Reading a minibinder interface on a STAS/SEC14 domain protein

Our target is a STAS/SEC14 domain-containing protein from Gammaproteobacteria, possibly a single domain of a longer chain.

Here is the target sequence: MSYKIKLIEELWQVHVIYHGIVTLEQRIQAVEDIVLDYADKLAPLKILVNVCDLQMILTLGEQRSFGEFLANHPRLSNAKVAVVHEPDYNPNLFIDTCAFNNGYRLAEFNRIKAAELWLSEP

And here is our starting design, a minibinder of 80 residues: DEDEDEYLAAQREFQKRMNKAYLKLVKLNKEDPKLSNSEKIKEFRKVFKKILDKFDESIDIDIKEEIFDFLEKRFKKILQ

Folding the sequences together gives this model.
Amino acid sequence: MSYKIKLIEELWQVHVIYHGIVTLEQRIQAVEDIVLDYADKLAPLKILVNVCDLQMILTLGEQRSFGEFLANHPRLSNAKVAVVHEPDYNPNLFIDTCAFNNGYRLAEFNRIKAAELWLSEP
Amino acid sequence: DEDEDEYLAAQREFQKRMNKAYLKLVKLNKEDPKLSNSEKIKEFRKVFKKILDKFDESIDIDIKEEIFDFLEKRFKKILQ
């Protein structure tokens, strides 16, 4: 499985971990799975996205399309999202940037605990 | 298609270089509180101009401009 979704109950956070090659369709499905399973339960959604093991193979157009999908998703309008990447490379950078520039509440970190603390802030 | 594969590889290498440069600039921005926002933007443009020029013939100008514009817009928002 190219992604795994977990609810971290003590933090009130959903963690998604991507690894290897992940298609655009799989990225979209992961988001819809999170929305389906948790959007009503955890209003607002607090999501940690771990891309440390992700191999980015999407075209620029696909990355822009996915960033816009995130920013325009009606169930994610109040979500808070932390992206965790390796210190020297963020494979999700252009997706993150497109989403951020369109108003998506997103920040990036190189340590999981820093991301968890940020998501715990109001 | 061999030409398509070479084009995508060049595009990925370009994005990787822009990626690493962006992360380095954001880190340096946080560590140097004495620079004005104008000076930080000038340093950003200087660094990225060098990368853009290095890939002058291997990446379409439209792609280079789009990536640069996305990153610059975000960098400006982070400064504010």
């Amino acid at each position: 499985m190219s992604y795994k979704i977990k609810l971290i109950e003590e933090l009130w956070q959903v963690h998604v971990i991507y690894h290897g090659i992940v298609t655009l369709e799989q990225r979209i499905q992961a988001v819809e799975d999170i929305v389906l399973d948790y959007a009503d339960k955890l209003a607002p959604l607090k999501i940690l996205v771990n891309v440390c093991d992700l191999q980015m193979i999407l075209t620029l157009g696909e990355q822009r399309s996915f960033g816009e999908f995130l920013a325009n998703h009606p169930r994610l309008s109040n979500a808070k999202v932390a992206v965790v990447h390796e210190p020297d490379y963020n494979p999700n950078l252009f997706i993150d940037t497109c989403a951020f520039n369109n108003g998506y509440r997103l920040a990036e970190f190189n340590r999981i605990k820093a991301a968890e603390l940020w998501l715990s802030e109001p | 298609d061999e030409d398509e594969d070479e084009y995508l590889a060049a595009q990925r290498e370009f994005q990787k270089r822009m990626n690493k440069a962006y992360l380095k600039l954001v880190k340096l921005n946080k560590e140097d509180p004495k620079l004005s926002n104008s000076e930080k933007i000038k340093e950003f443009r200087k660094v990225f101009k060098k990368i853009l020029d290095k890939f002058d013939e291997s990446i379409d100008i439209d792609i280079k401009e789009e990536i640069f514009d996305f990153l610059e817009k975000r960098f400006k928002k982070i400064l504010q």

The site is largely helical. One stretch of the target presents Leu60, Gln63 and Arg64, and another runs from Leu93 and Phe94 to Asn101. Nearby are Tyr89 and Asn90 in a loop and Glu108 on a strand. The binder meets this surface with its first and third helices.

Every structure and outcome you will meet here is computed, and none has been measured. In each round, a script makes substitutions in the best design so far, which we call the incumbent.

Round 1. After Ile67Ala and Leu71Tyr, both in the binder's third helix, the predicted affinity is higher. Ala67 gives up the target's Leu60 but keeps Phe94. Where Leu71 touched only Leu93, the tyrosine also reaches Phe94 and Thr97. A broad ring plausibly covers this mostly nonpolar patch better, though we cannot divide the credit. Both substitutions are carried forward.

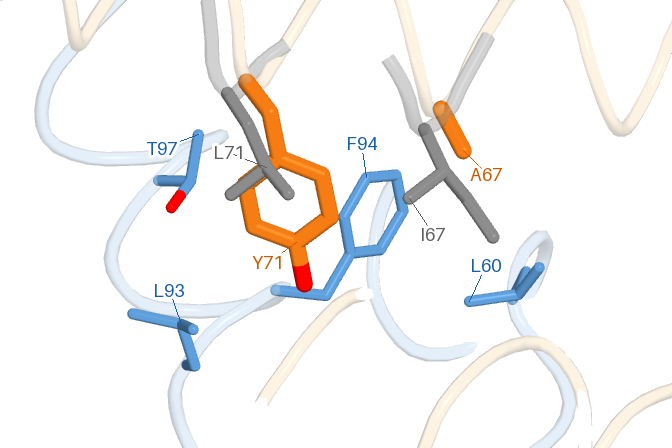
Ile67Ala and Leu71Tyr, with old side chains in gray, new ones in orange, and the target's Leu60, Leu93, Phe94 and Thr97 in blue. Only one of the repeated predictions is pictured each time, with dashes for its possible hydrogen bonds; a bond that most other predictions lack is treated as absent in the text.

Round 2. Phe68Tyr with Phe70Gln, in the same helix, is likely an improvement. Position 68 has no steady target contact with either ring. Gln70 loses the target's Arg64, but keeps Phe94, Cys98 and a backbone hydrogen bond to Asn101, to which its amide adds another. The binder's Gln11, Ile63 and Glu66 also gain contacts, so the cause is uncertain. Both substitutions join the incumbent.

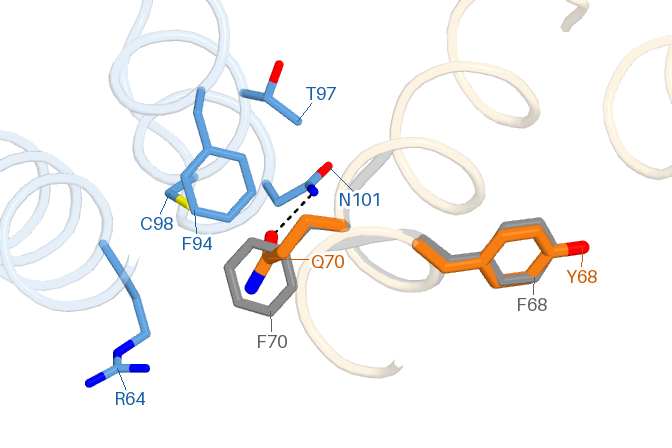
Phe68Tyr and Phe70Gln, with the target's Arg64, Phe94, Cys98 and Asn101.

Round 3. Next comes Glu66Asp, with no predicted change from the incumbent. The shorter acid, also on the third helix, still forms the salt bridge to the target's Arg64, so either length seems to serve. We keep glutamate.

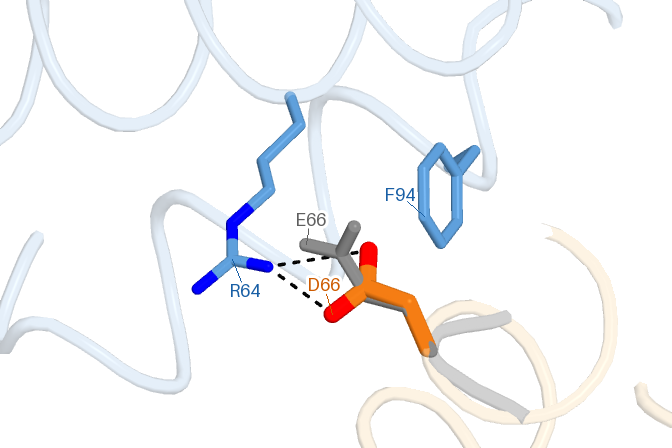
Glu66Asp, with the target's Arg64 and Phe94.

Round 4. Built into the incumbent, Tyr71Lys greatly loosens predicted binding. The tyrosine lay against the target's Leu93, Phe94 and Thr97, while lysine holds no steady contact, and the binder's Leu23 loses Leu93 too. A flexible, charged side chain is presumably a poor cover for this patch. Tyrosine stays.

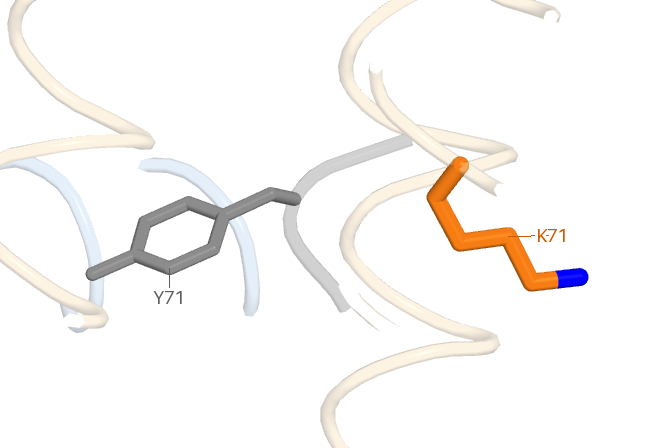
Tyr71Lys, with the old binder superimposed on the new pose and no target residue near enough to draw.

Round 5. After Lys73Asn, the modelled affinity is about the same. This third-helix position still touches the target's Asn101 and now hydrogen-bonds to it. The bond may merely replace one with water, and we retain lysine.

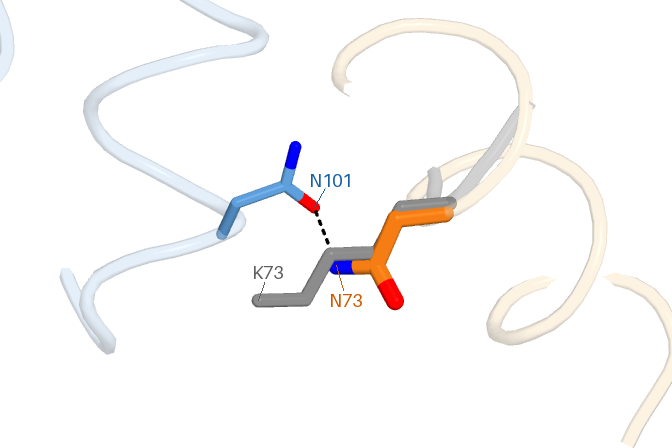
Lys73Asn beside the target's Asn101.

Round 6. Lys77His, near the end of that helix, is likely a wash. Histidine rests against the target's Phe100 as lysine did, suggesting that a ring and a long chain serve equally here. The incumbent stands.

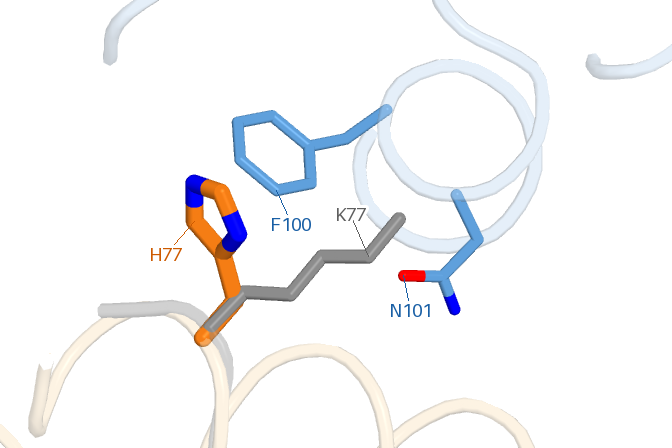
Lys77His, with the target's Phe100 and Asn101.

Round 7. For Gln70Thr with Arg74Gln, the prediction is a large regression. Gln70 engaged the target's Phe94, Cys98 and Asn101. Arg74, a turn along, touched Phe100, hydrogen-bonded to Thr97 and formed a salt bridge with Glu108. Shorter side chains and a lost charge could undo much of this, but the variant cannot be placed reliably on the target, so we have no new contacts to read. We discard both.

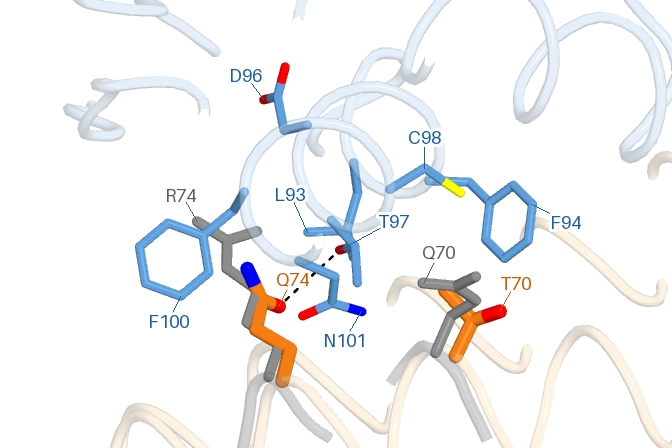
Gln70Thr and Arg74Gln, with target residues including Phe94, Thr97, Phe100 and Asn101.

Round 8. In the first helix, Leu23Thr preserves predicted binding. Leucine touched the target's Tyr89 and Leu93, whereas threonine only grazes Leu93. New hydrogen bonds from the binder's Asn19 and Lys77 may compensate, or this contact may matter little. Leucine remains.

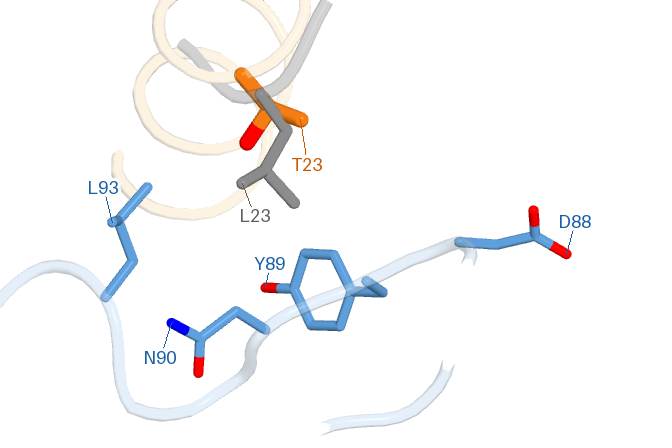
Leu23Thr, with the target's Asp88, Tyr89, Asn90 and Leu93.

Round 9. After Arg12Lys and Phe14His, also in the first helix, the computed affinity is far lower. Position 12 has no steady contact either way. Phe14 leaned on the target's Leu60, but the more polar histidine does not, and the binder's Gln11 loses its hold on Thr59 and Leu60. Lost hydrophobic cover is a reasonable suspect, although this pair does not isolate it. Neither is kept.

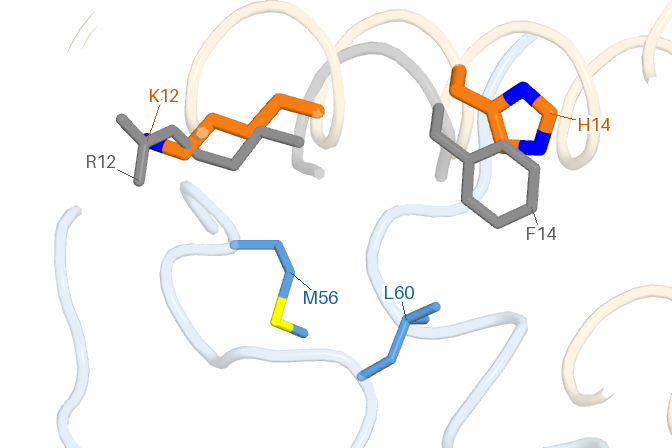
Arg12Lys and Phe14His, with the target's Met56 and Leu60.

Round 10. Leu8Ile with Asn19Thr is likely a setback. The faint contact between position 8 and the target's Thr59 disappears. Thr19 stays against Tyr89 and Leu93 but lacks asparagine's hydrogen bond to the Asn90 backbone. The binder's Gln11 also stops nestling against Thr59 and Leu60, so the first helix may sit less well overall. We drop both.

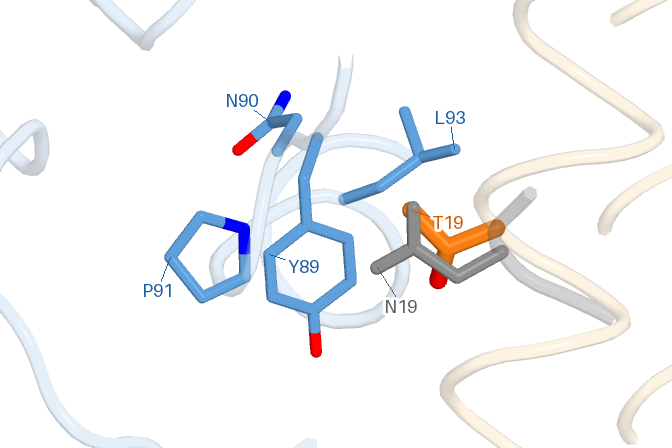
Asn19Thr, with the target's Tyr89, Asn90, Pro91 and Leu93.

Round 11. Now Gln11Glu, a predicted improvement on the incumbent. Both side chains touch the target's Thr59 and Leu60 and hydrogen-bond to the Leu60 backbone, so the contacts alone do not explain the gain. One possibility is that a charged carboxylate accepts that bond more strongly than an amide. Glu11 is carried forward.

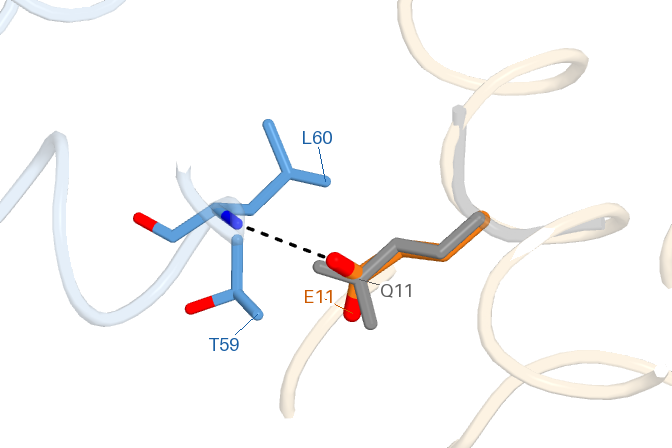
Gln11Glu, with the target's Thr59 and Leu60.

Round 12. Introduced into this new incumbent, Gln70Ile leaves modelled binding about where it was. Isoleucine loses the side-chain hydrogen bond to the target's Asn101, keeps Phe94 and Cys98, and adds Thr97. Nonpolar contact seems able to stand in for the bond. We stay with glutamine.

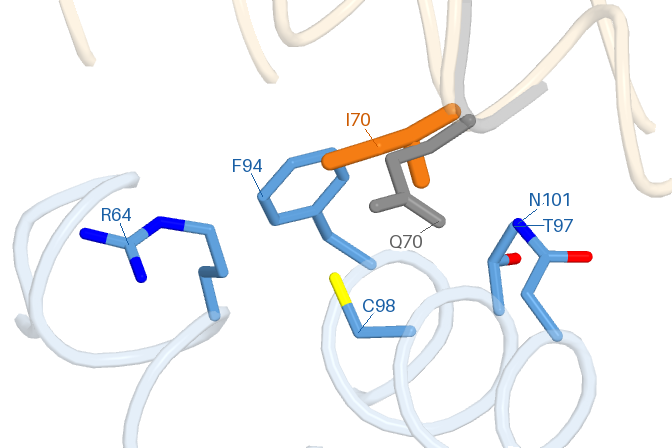
Gln70Ile, with the target's Phe94, Thr97, Cys98 and Asn101.

Round 13. After Glu11Gln and Asn19His, the predicted affinity is much lower. Gln11 keeps the target's Leu60 but loses Thr59. His19 retains asparagine's contacts, including the bond to the Asn90 backbone. Undoing round 11 probably explains part of the drop, and the contacts reveal no clear fault in histidine. Both are rejected.

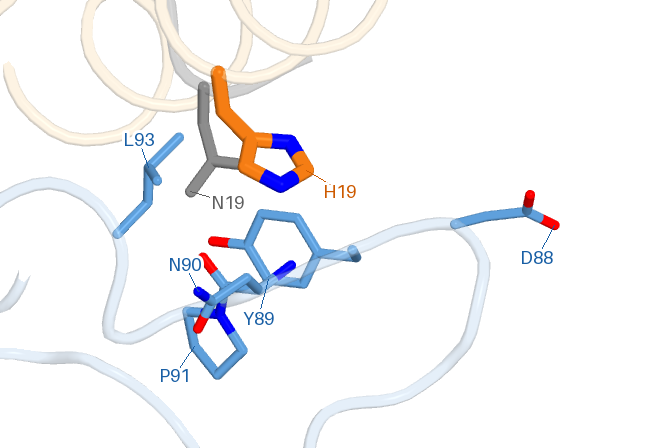
Asn19His, with the target's Asp88, Tyr89, Asn90, Pro91 and Leu93.

Round 14. Gln70Ala with Arg74Phe is likely a major setback. Ala70 keeps only the backbone hydrogen bond to the target's Asn101. Phe74 touches Thr97, Phe100 and Glu108, but can supply neither arginine's hydrogen bond nor its salt bridge. The binder's Glu66 also ends up near the like-charged Glu68 of the target. As in round 7, we cannot separate the two positions, and we keep neither change.

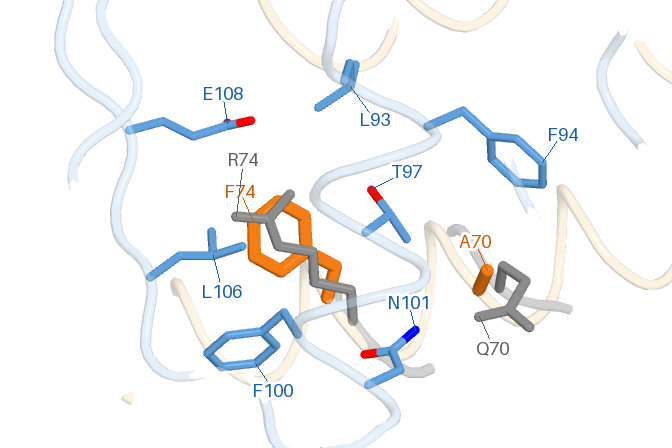
Gln70Ala and Arg74Phe, with target residues including Phe94, Thr97, Phe100, Asn101 and Glu108.

Round 15. For Asn19Ile, the prediction is no real change. Isoleucine stays against the target's Tyr89 and Leu93 without the hydrogen bond to Asn90. That bond therefore looks dispensable, and its loss alone is an unlikely explanation for round 10. Asparagine stays.

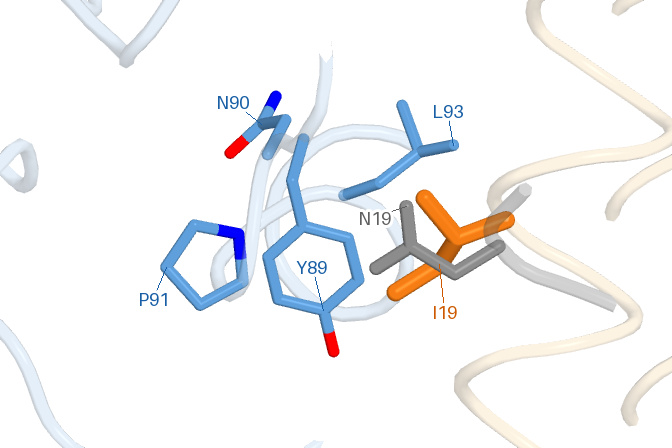
Asn19Ile, with the target's Tyr89, Asn90, Pro91 and Leu93.

Round 16. Placed in the incumbent, Tyr22His and Gln70Asn loosen predicted binding. His22, in the first helix, still touches the target's Leu93, and Asn70 keeps glutamine's partners, but the binder's Leu23 slips off Leu93. The smaller side chains may fit less snugly, though the contacts cannot tell us which matters. We set both aside.

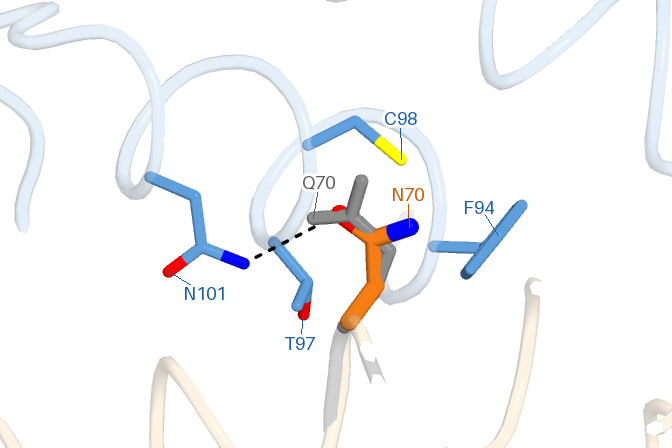
Gln70Asn, with the target's Phe94, Thr97, Cys98 and Asn101.

Round 17. After Ala21Gly and Gln70Ile, the computed affinity is about the same. Position 21, in the first helix, has no steady target contact before or after. Ile70 again trades a hydrogen bond to the target's Asn101 for contact with Thr97, echoing round 12. The incumbent is unchanged.

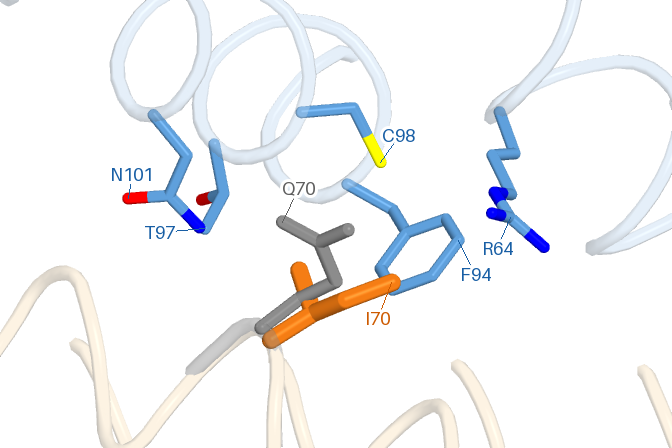
Gln70Ile, with the target's Arg64, Phe94, Thr97, Cys98 and Asn101.

Round 18. Tyr22Phe is likely a wash. Either ring lies against the target's Leu93, which suggests that the hydroxyl contributes little. We keep tyrosine.

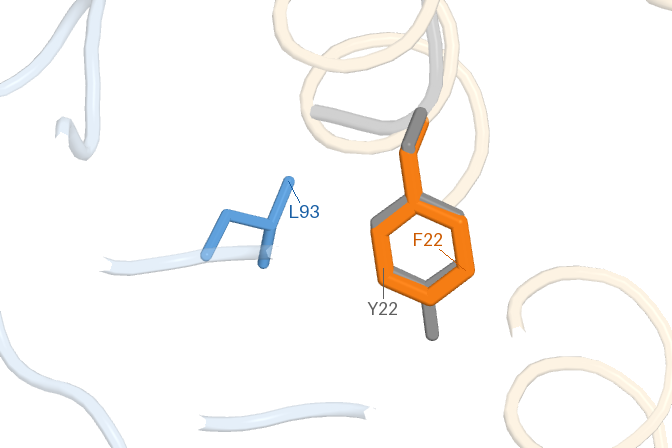
Tyr22Phe beside the target's Leu93.

Our best design, then, comes from round 11 and carries Gln11Glu, Ile67Ala, Phe68Tyr, Phe70Gln and Leu71Tyr. It is predicted to bind far better than the start, through a confidently modelled interface.

Here is its sequence: DEDEDEYLAAEREFQKRMNKAYLKLVKLNKEDPKLSNSEKIKEFRKVFKKILDKFDESIDIDIKEEAYDQYEKRFKKILQ

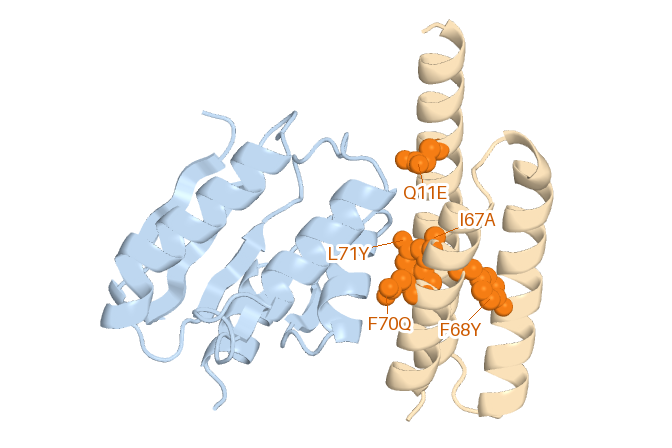
The final complex, with the target in pale blue, the binder in pale orange, and side chains that differ from the start as orange spheres.

So what does this target want? The predictions favor hydrophobic cover with well-placed polar partners around it. The clearest evidence from single substitutions is for tyrosine over lysine at binder position 71, across the target's Leu93, Phe94 and Thr97, and for glutamate over glutamine at 11, against the Leu60 backbone. Paired substitutions point, less certainly, to Phe14 on the target's Leu60, Arg74 reaching its Thr97 and Glu108, and a nonpolar-faced tyrosine or phenylalanine at 22 on its Leu93. Binder position 70 accepts glutamine or isoleucine, while 19, 23, 66, 73 and 77 each tolerate an alternative.

The predictions argue against lysine at 71, against trading the rings at 14 or 22 for histidine, and against shrinking 70 while removing the charge at 74, with the caveat that only the first was tried alone. Nor do they reliably reward an extra hydrogen bond, so judge each one by what it replaces.